# Reshaping a minibinder for an Actinomycetota protein

The target is the Activator of Hsp90 ATPase homologue 1/2-like C-terminal domain-containing protein from Actinomycetota.

Target sequence: MELSGETGTFTISRIVAAPLDQVWRAYMTPSQFVQFWAPAAVEIPLDSVVIEPRVGGRFECTMIVEGVANHNVGTFVEFVEHSHFRFGEPRFSEGFSSIMSFAEVSDGTRINVEQSGLPVEYLEGATEGFTSVFDQLEELLARG

Starting minibinder: MSPEEEARRILREAERVLREMKRELERNGDRASPEIRRRVHDILFELLRYLIENPDLRRRNPEFREADNALKLAWEFGGFNQDSFLDRFER

Predicted structure:
């Protein structure tokens, strides 16, 4: 079977028991962002986080795993406060795009993640990664 | 050819293509050509697929584990930085 080049789109959602304002602030505030954005084994130094909340703004951080730094760079290509943002790196990445959407629902905030341009073989791993992110976000928001 | 030898071949090819992309970006300042972007896409997908299909490689080899971690973090959490990836070969 030929596996090269095929990409897919995945979605995952979670309802977190917190107001939309509080959820949005967690994503946009570097000191909160670093506490949930990556799996627990990944460290994000606070001083590496750049969040410029506007179209064309930087969305960047360093992720340290097993002592090795990985510098992740992205750009907000869509940004609507308290609603959604999309990021990617169109200068050299073909097809990758990630959108985070936020909506008030009766028992909290629904967060929807849609990512496109991933190898189809990685979709299960990406699901596991965002499940971990959501668990950590819920923990953070429960602390207040 | 052993899985380790094949994975090293793919990793070296990824390094080569990424250096070519970096040179194009430095010359043009805006965007690498569609040809280079496609080659980067293809080789990074080949690398990730090979590592997924051969999980013992990352367990046994720090080099492949680091490459695997870098690709997954880039695709999941923040976009790919070719300089950060290339630093693995600058030593």
């Amino acid at each position: 079977m030929e596996l090269s080049g095929e990409t897919g789109t995945f979605t995952i959602s979670r309802i977190v028991a917190a107001p939309l304002d509080q959820v949005w602030r967690a994503y946009m505030t570097p000191s909160q962002f670093v506490q949930f954005w990556a799996p627990a084994a990944v460290e994000i130094p606070l001083d590496s986080v750049v969040i410029e909340p506007r179209v064309g703004g930087r969305f960047e951080c360093t992720m340290i795993v097993e002592g090795v730094a990985n510098h992740n760079v992205g750009t907000f290509v869509e940004f609507v406060e308290h609603s959604h943002f999309r990021f990617g790196e169109p200068r050299f990445s073909e097809g990758f795009s990630s959108i985070m959407s936020f909506a008030e629902v009766s028992d909290g905030t629904r967060i929807n993640v849609e990512q496109s341009g991933l190898p189809v073989e990685y979709l299960e791993g990406a699901t596991e990664g965002f499940t971990s992110v959501f668990d950590q976000l819920e923990e953070l928001l429960a602390r207040g | 050819m052993s899985p380790e030898e094949e994975a090293r071949r793919i990793l070296r090819e990824a390094e080569r293509v990424l250096r070519e992309m970096k040179r194009e970006l430095e010359r043009n300042g805006d965007r690498a050509s569609p040809e280079i972007r496609r080659r980067v896409h293809d080789i990074l997908f080949e690398l990730l697929r090979y590592l997924i299909e051969n999980p013992d490689l990352r367990r046994r080899n720090p080099e492949f584990r680091e490459a695997d971690n870098a690709l997954k973090l880039a695709w999941e959490f923040g976009g790919f930085n070719q300089d950060s990836f290339l630093d693995r070969f600058e030593r």

Every structure here, and every gain, loss or tie in binding, is computed rather than measured.

## 1. R49→N and E76→V

This variant's predicted binding parallels that of the starting design. V76 gives up glutamate's hydrogen bond to target Y122 but stays against A126 and gains a backbone hydrogen bond to Q115. Position 49 shifts from target E121 to L3. The exchanges may cancel, and the start remains the running best.

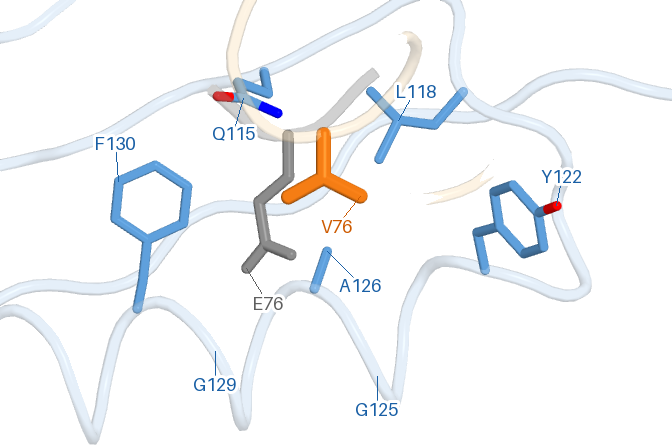
E76→V, with the old side chain gray, the new one orange, and target residues including Q115, Y122 and A126 blue. These views use one predicted model apiece and draw its polar contacts as dashes; the text counts only contacts that most of the models share.

## 2. L73→I, E76→R and F80→S

Modelled binding holds roughly steady, so the running best is unchanged. I73 still touches target M63 and N70, R76 lies along G125 and A126, and S80 keeps contact with F92 while adding a backbone hydrogen bond to S93. These binder positions seem fairly accommodating.

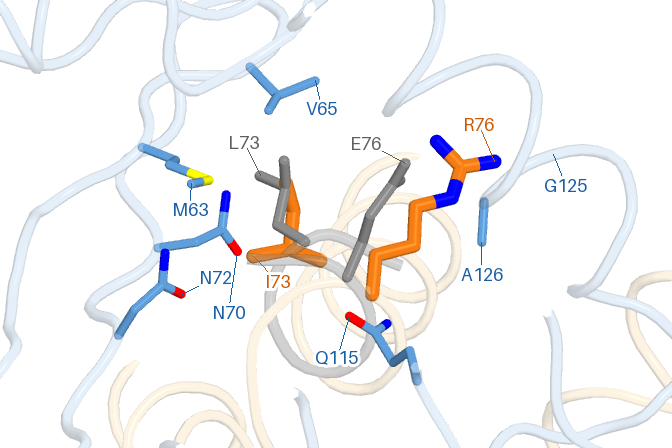
E76→R and L73→I with target M63, N70, G125 and A126.

## 3. M21→Y, R37→W and F77→V

This design is predicted to be a worse binder than the running best. Of phenylalanine's broad hydrophobic patch on the target, the smaller V77 reaches only W37 and M63. The binder also loses position 21's contact with target F92 and position 37's salt bridge to E94, although binder R38 picks up that partner. Any of these losses could contribute.

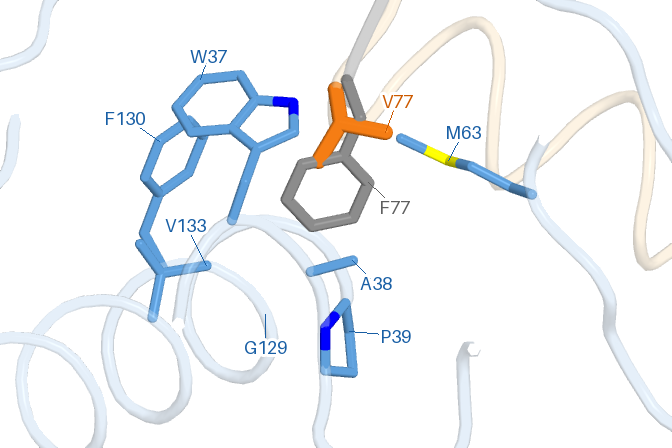
F77→V with target W37, P39, M63 and F130.

## 4. R65→Y, F80→R and S84→N

The variant falls far short of the running best in predicted binding. The original residues supply a salt bridge to target E66, packing against F92 and a hydrogen bond to the H71 backbone. All are at risk, but the variant cannot be placed reliably on the target, so the cause stays open.

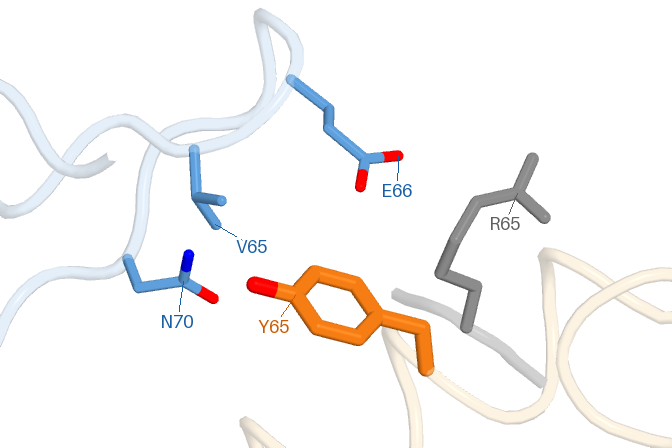
R65→Y, laid onto the earlier design's pose, with target V65, E66 and N70.

## 5. R37→A, H41→F and F45→I

Computed binding stays about level, and the substitutions are not kept. A37 loses the salt bridge to target E94, while F41 finds new packing on G95 and G117, perhaps in compensation. I45 still meets target G5, T7 and P119, suggesting that an aliphatic side chain can serve there.

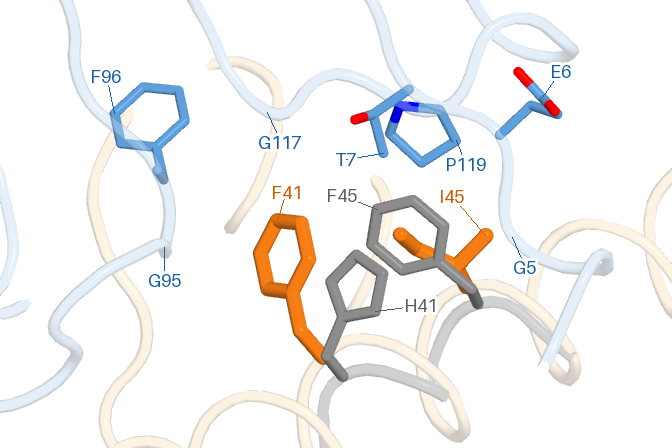
F45→I and H41→F with target G5, T7, G95, G117 and P119.

## 6. A70→I and A74→V

This pair is expected to make a far worse binder than the running best. Both alanines sit in helix 4 and only graze the target, A70 at N70 and A74 at N72 and F96. Branched side chains might crowd the interface or strain the helix, but no dependable complex emerges to show either.

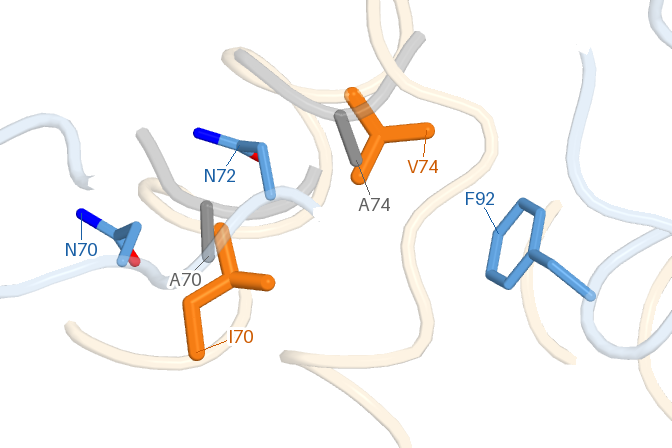
A74→V and A70→I with target N70, N72 and F92.

## 7. A70→N and K72→V

In predicted binding, the variant greatly underperforms the running best, and its placement is uncertain. Valine lacks the long chain that binder K72 rests against target Y122. Position 70 has also now featured in large setbacks with both a polar and a nonpolar replacement, hinting that it needs to stay small.

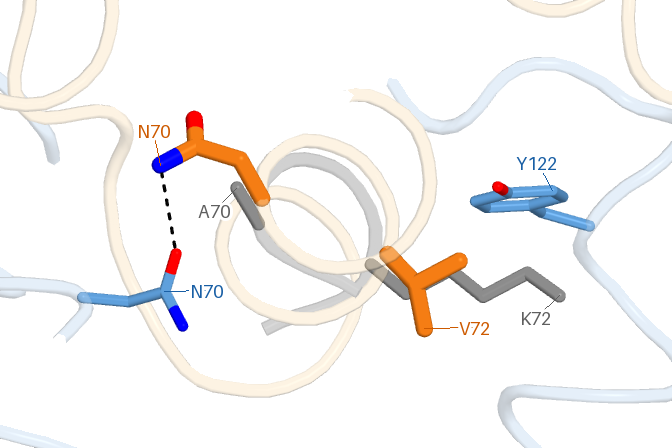
A70→N and K72→V with target N70 and Y122.

## 8. M21→F, E76→M and G78→F

Predicted binding improves, and all three substitutions enter the running best. Where glycine only skimmed the surface, F78 reaches from helix 4 onto target strand residues F59, E60, C61, M63 and N72. M76 lies against target Y122, G125 and A126, and F21 keeps the contact with F92. Burying a ring on largely hydrophobic strands is a plausible source of the gain, though this design does not isolate it.

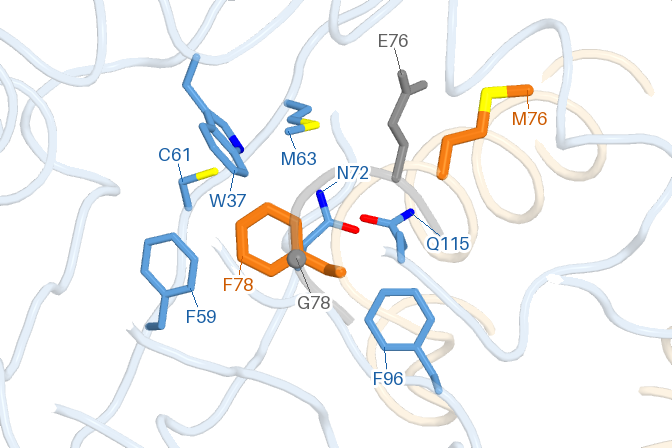
G78→F and E76→M with target F59, C61, M63, N72 and Q115.

## 9. K72→F and S84→T

The result is modelled as a far worse binder than the new running best. Local contacts do not explain it: F72 still meets target Y122, and T84 still hydrogen-bonds to the H71 backbone. Contacts with target V65 and E66 disappear elsewhere, which may reflect a shift in how the binder sits.

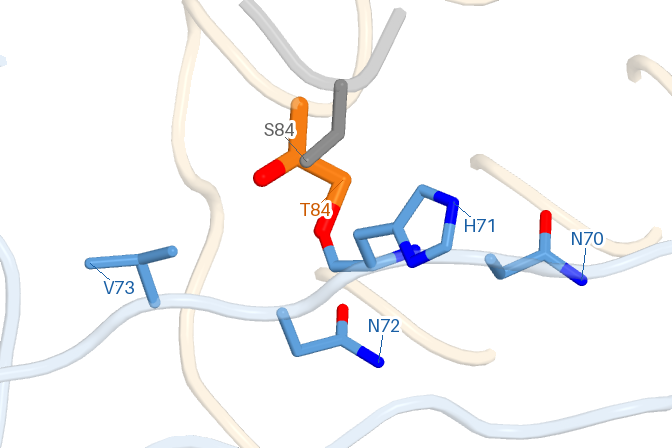
S84→T with target N70, H71, N72 and V73.

## 10. F21→K, D42→S and A74→V

This variant roughly matches the running best in computed binding and is set aside. K21 and S42 hydrogen-bond to the target backbone at F92 and L3, while contacts with target R91 are lost. V74 still just brushes target N72. Its tolerance here points toward A70→I as the problem in design 6, although the backgrounds differ.

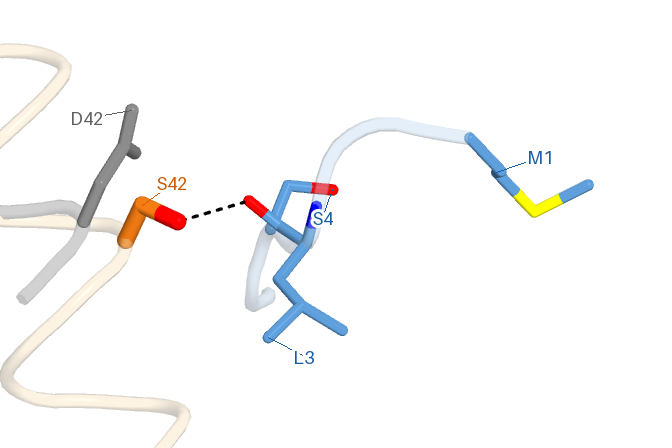
D42→S with target M1, L3 and S4.

## 11. R49→H and N69→V

Modelled binding improves over the running best, and both substitutions carry forward. In helix 2, H49 trades arginine's salt bridge with target E121 for a hydrogen bond, packs against L3 and S4, and bonds to the S4 backbone. V69 gives up a hydrogen bond to target E66 and settles against V65 and V68, a natural match for a nonpolar side chain. Either change, or both, may help.

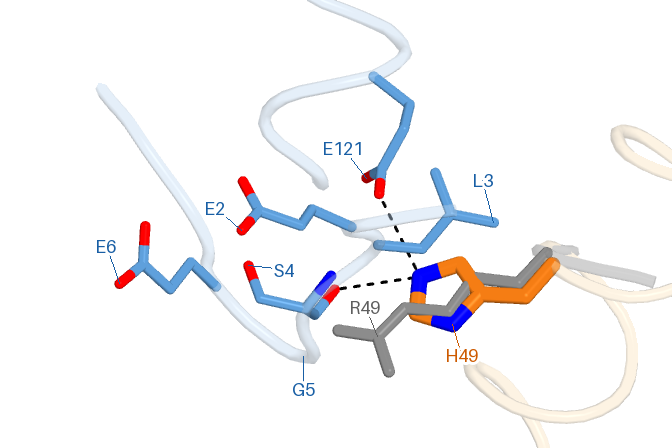
R49→H with target L3, S4 and E121.

## 12. V69→N, F78→G and R88→L

This design is expected to bind less well than the running best. Reverting positions 69 and 78 removes close packing on target V65 and V68 and on the strands around F59 and C61, while L88 hardly reaches the target. That supports the value of the hydrophobic contacts without separating their contributions.

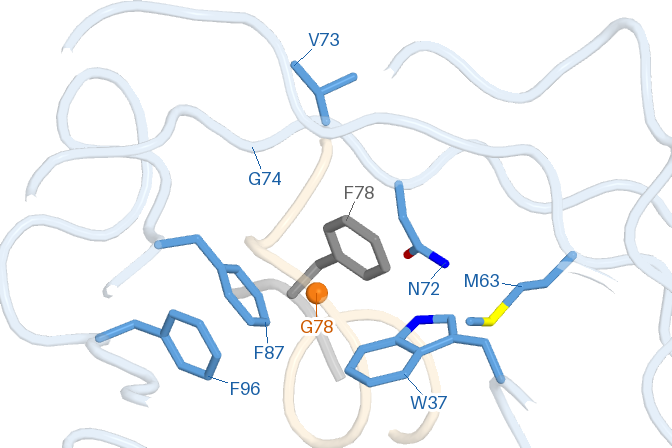
F78→G with target M63, N72, F87 and F96.

## 13. H49→R, E53→R and F77→K

The variant trails the running best by a wide margin in predicted binding and has no reliable placement. Arginine at 49 worked in earlier complexes, so suspicion falls more on K77, which would bring a charge to the nonpolar patch of target P39, M63, G129 and F130. Replacing E53, which touches target M1, may also matter.

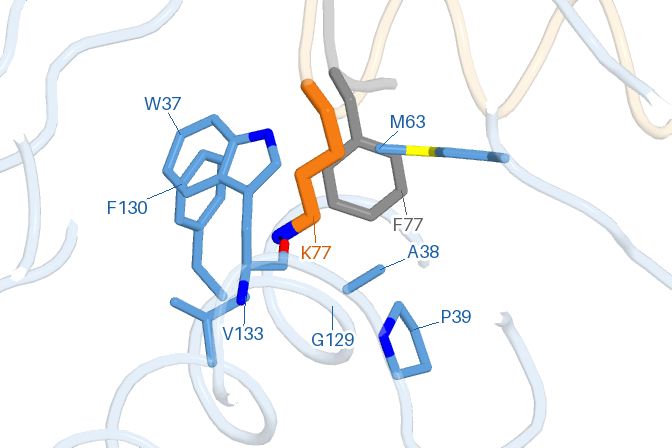
F77→K with target P39, M63, G129 and F130.

## 14. L18→F, F45→A and F78→M

Computed binding deteriorates sharply, leaving no trustworthy complex to inspect. Alanine probably cannot cover target G5, E6, T7 and P119 as F45 does, and flexible methionine may fit the strands less well than F78. Binder L18 has no stable target contact, so any effect there is likely indirect.

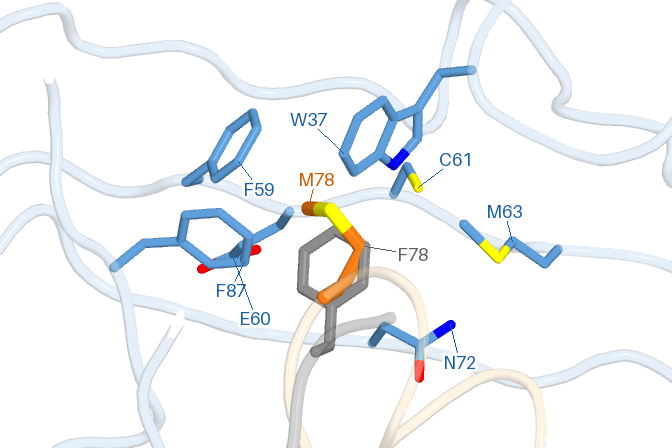
F78→M with target F59, C61, M63 and F87.

## 15. E66→V and S84→T

This is predicted to be a weaker binder than the running best. Binder V66 keeps the contact with target V68, while T84 rests on target N70 and loses the hydrogen bond to H71. Threonine kept that bond in design 9, which also fell back, so bond loss alone cannot explain both results.

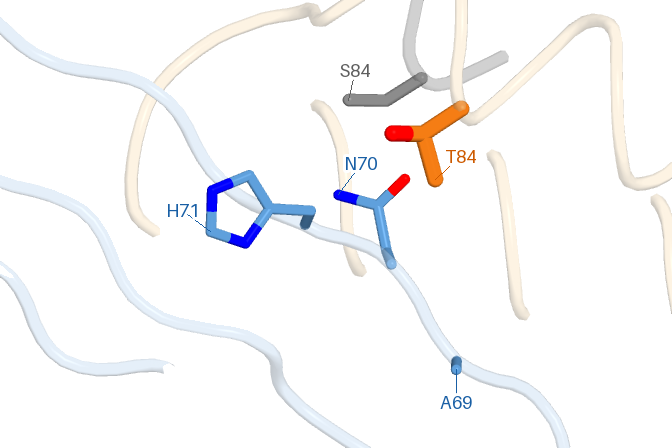
S84→T with target A69, N70 and H71.

## 16. L25→Q, D30→Y and K72→R

The variant's modelled binding lags far behind the running best. The contacts offer little explanation, since Q25 and Y30 both engage target R91 and R72 stays on Y122. Binder W75 does lose target L118, and a polar residue at 25 might disturb the binder's own packing.

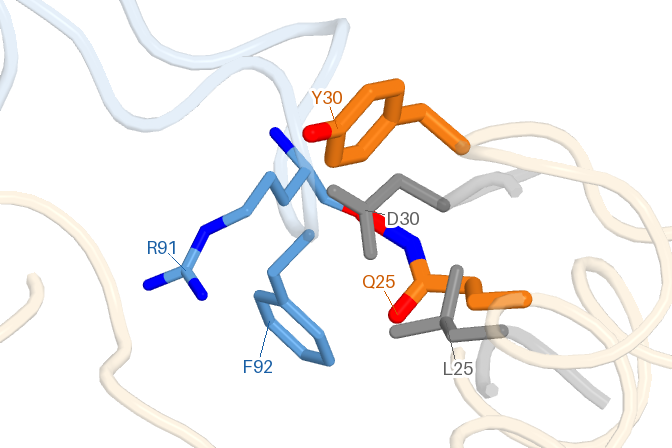
L25→Q and D30→Y with target R91 and F92.

## 17. L25→M and L48→P

Predicted binding drops steeply. M25 gains contact with target R91, but P48 keeps only Y122, losing P119 and E121. Proline tends to distort helices, which would fit the loss of other helix 2 contacts, from binder H41 to target G5 and from binder F45 to target E6.

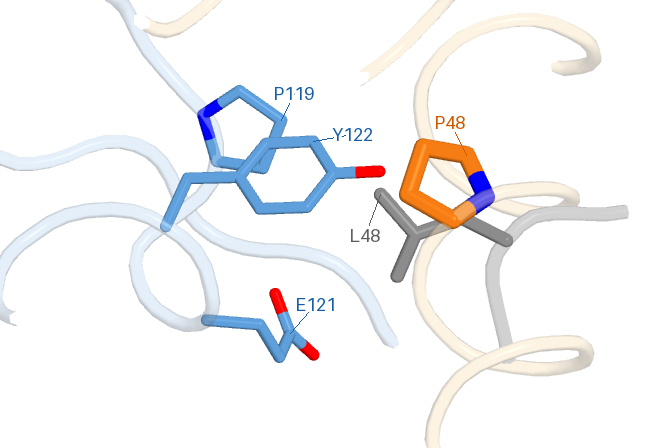
L48→P with target P119, E121 and Y122.

## 18. K72→E and F78→L

This design is computed to be a far worse binder than the running best. L78 retains target N72 and F87 but no longer reaches F59, C61 or M63. E72 stays against target Y122 with its charge reversed. Either the reduced coverage or the new charge could be responsible.

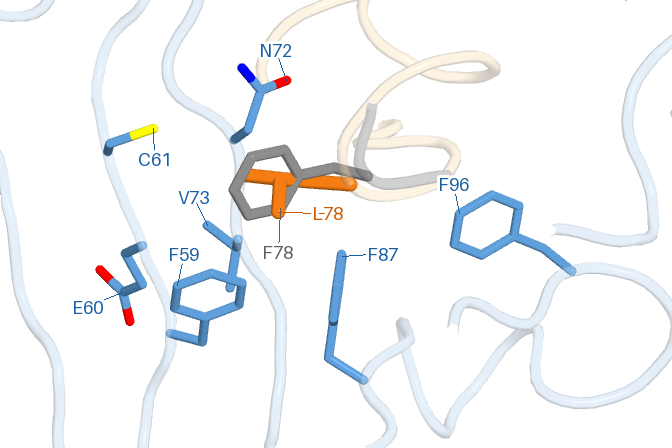
F78→L with target F59, C61, N72 and F87.

## The best design and what the target wants

Design 11 is the overall best, carrying M21→F, R49→H, N69→V, E76→M and G78→F. It is predicted to bind far better than the start, with a confidently modelled interface.

Final sequence: MSPEEEARRILREAERVLREFKRELERNGDRASPEIRRRVHDILFELLHYLIENPDLRRRNPEFREADVALKLAWMFFGFNQDSFLDRFER

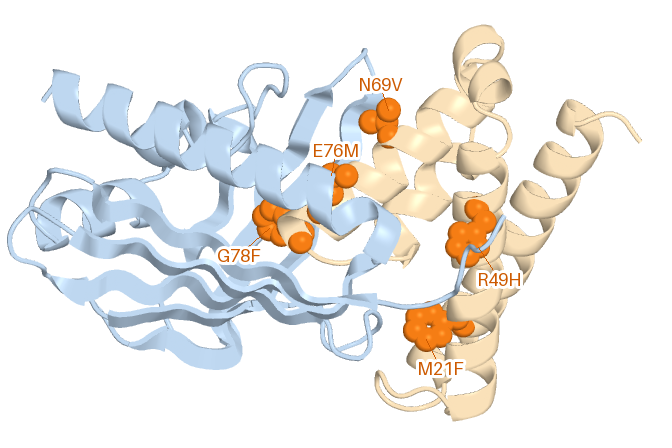
The final complex, with the target pale blue, the binder pale orange and side chains that differ from the start as orange spheres.

The predictions favor a broad hydrophobic face on binder helix 4. That means phenylalanine at 77 against target P39, M63 and F130, and another at 78 against the strands around F59, C61 and F87. Valine at 69 suits target V65 and V68, while binder L73, W75 and M76 extend the packing, with some latitude at 73 and 76.

On helix 2, they favor a sizeable hydrophobic residue at 45, leucine at 48 against target P119 and Y122, and histidine at 49 between target S4 and E121. Binder positions 21, 37 and 80 appear more forgiving.

The predictions discourage shrinking or charging the rings at 77 and 78, putting proline in helix 2, and enlarging binder A70. They also favor keeping binder K72 and S84: every design that replaces either fares worse, although always alongside other substitutions.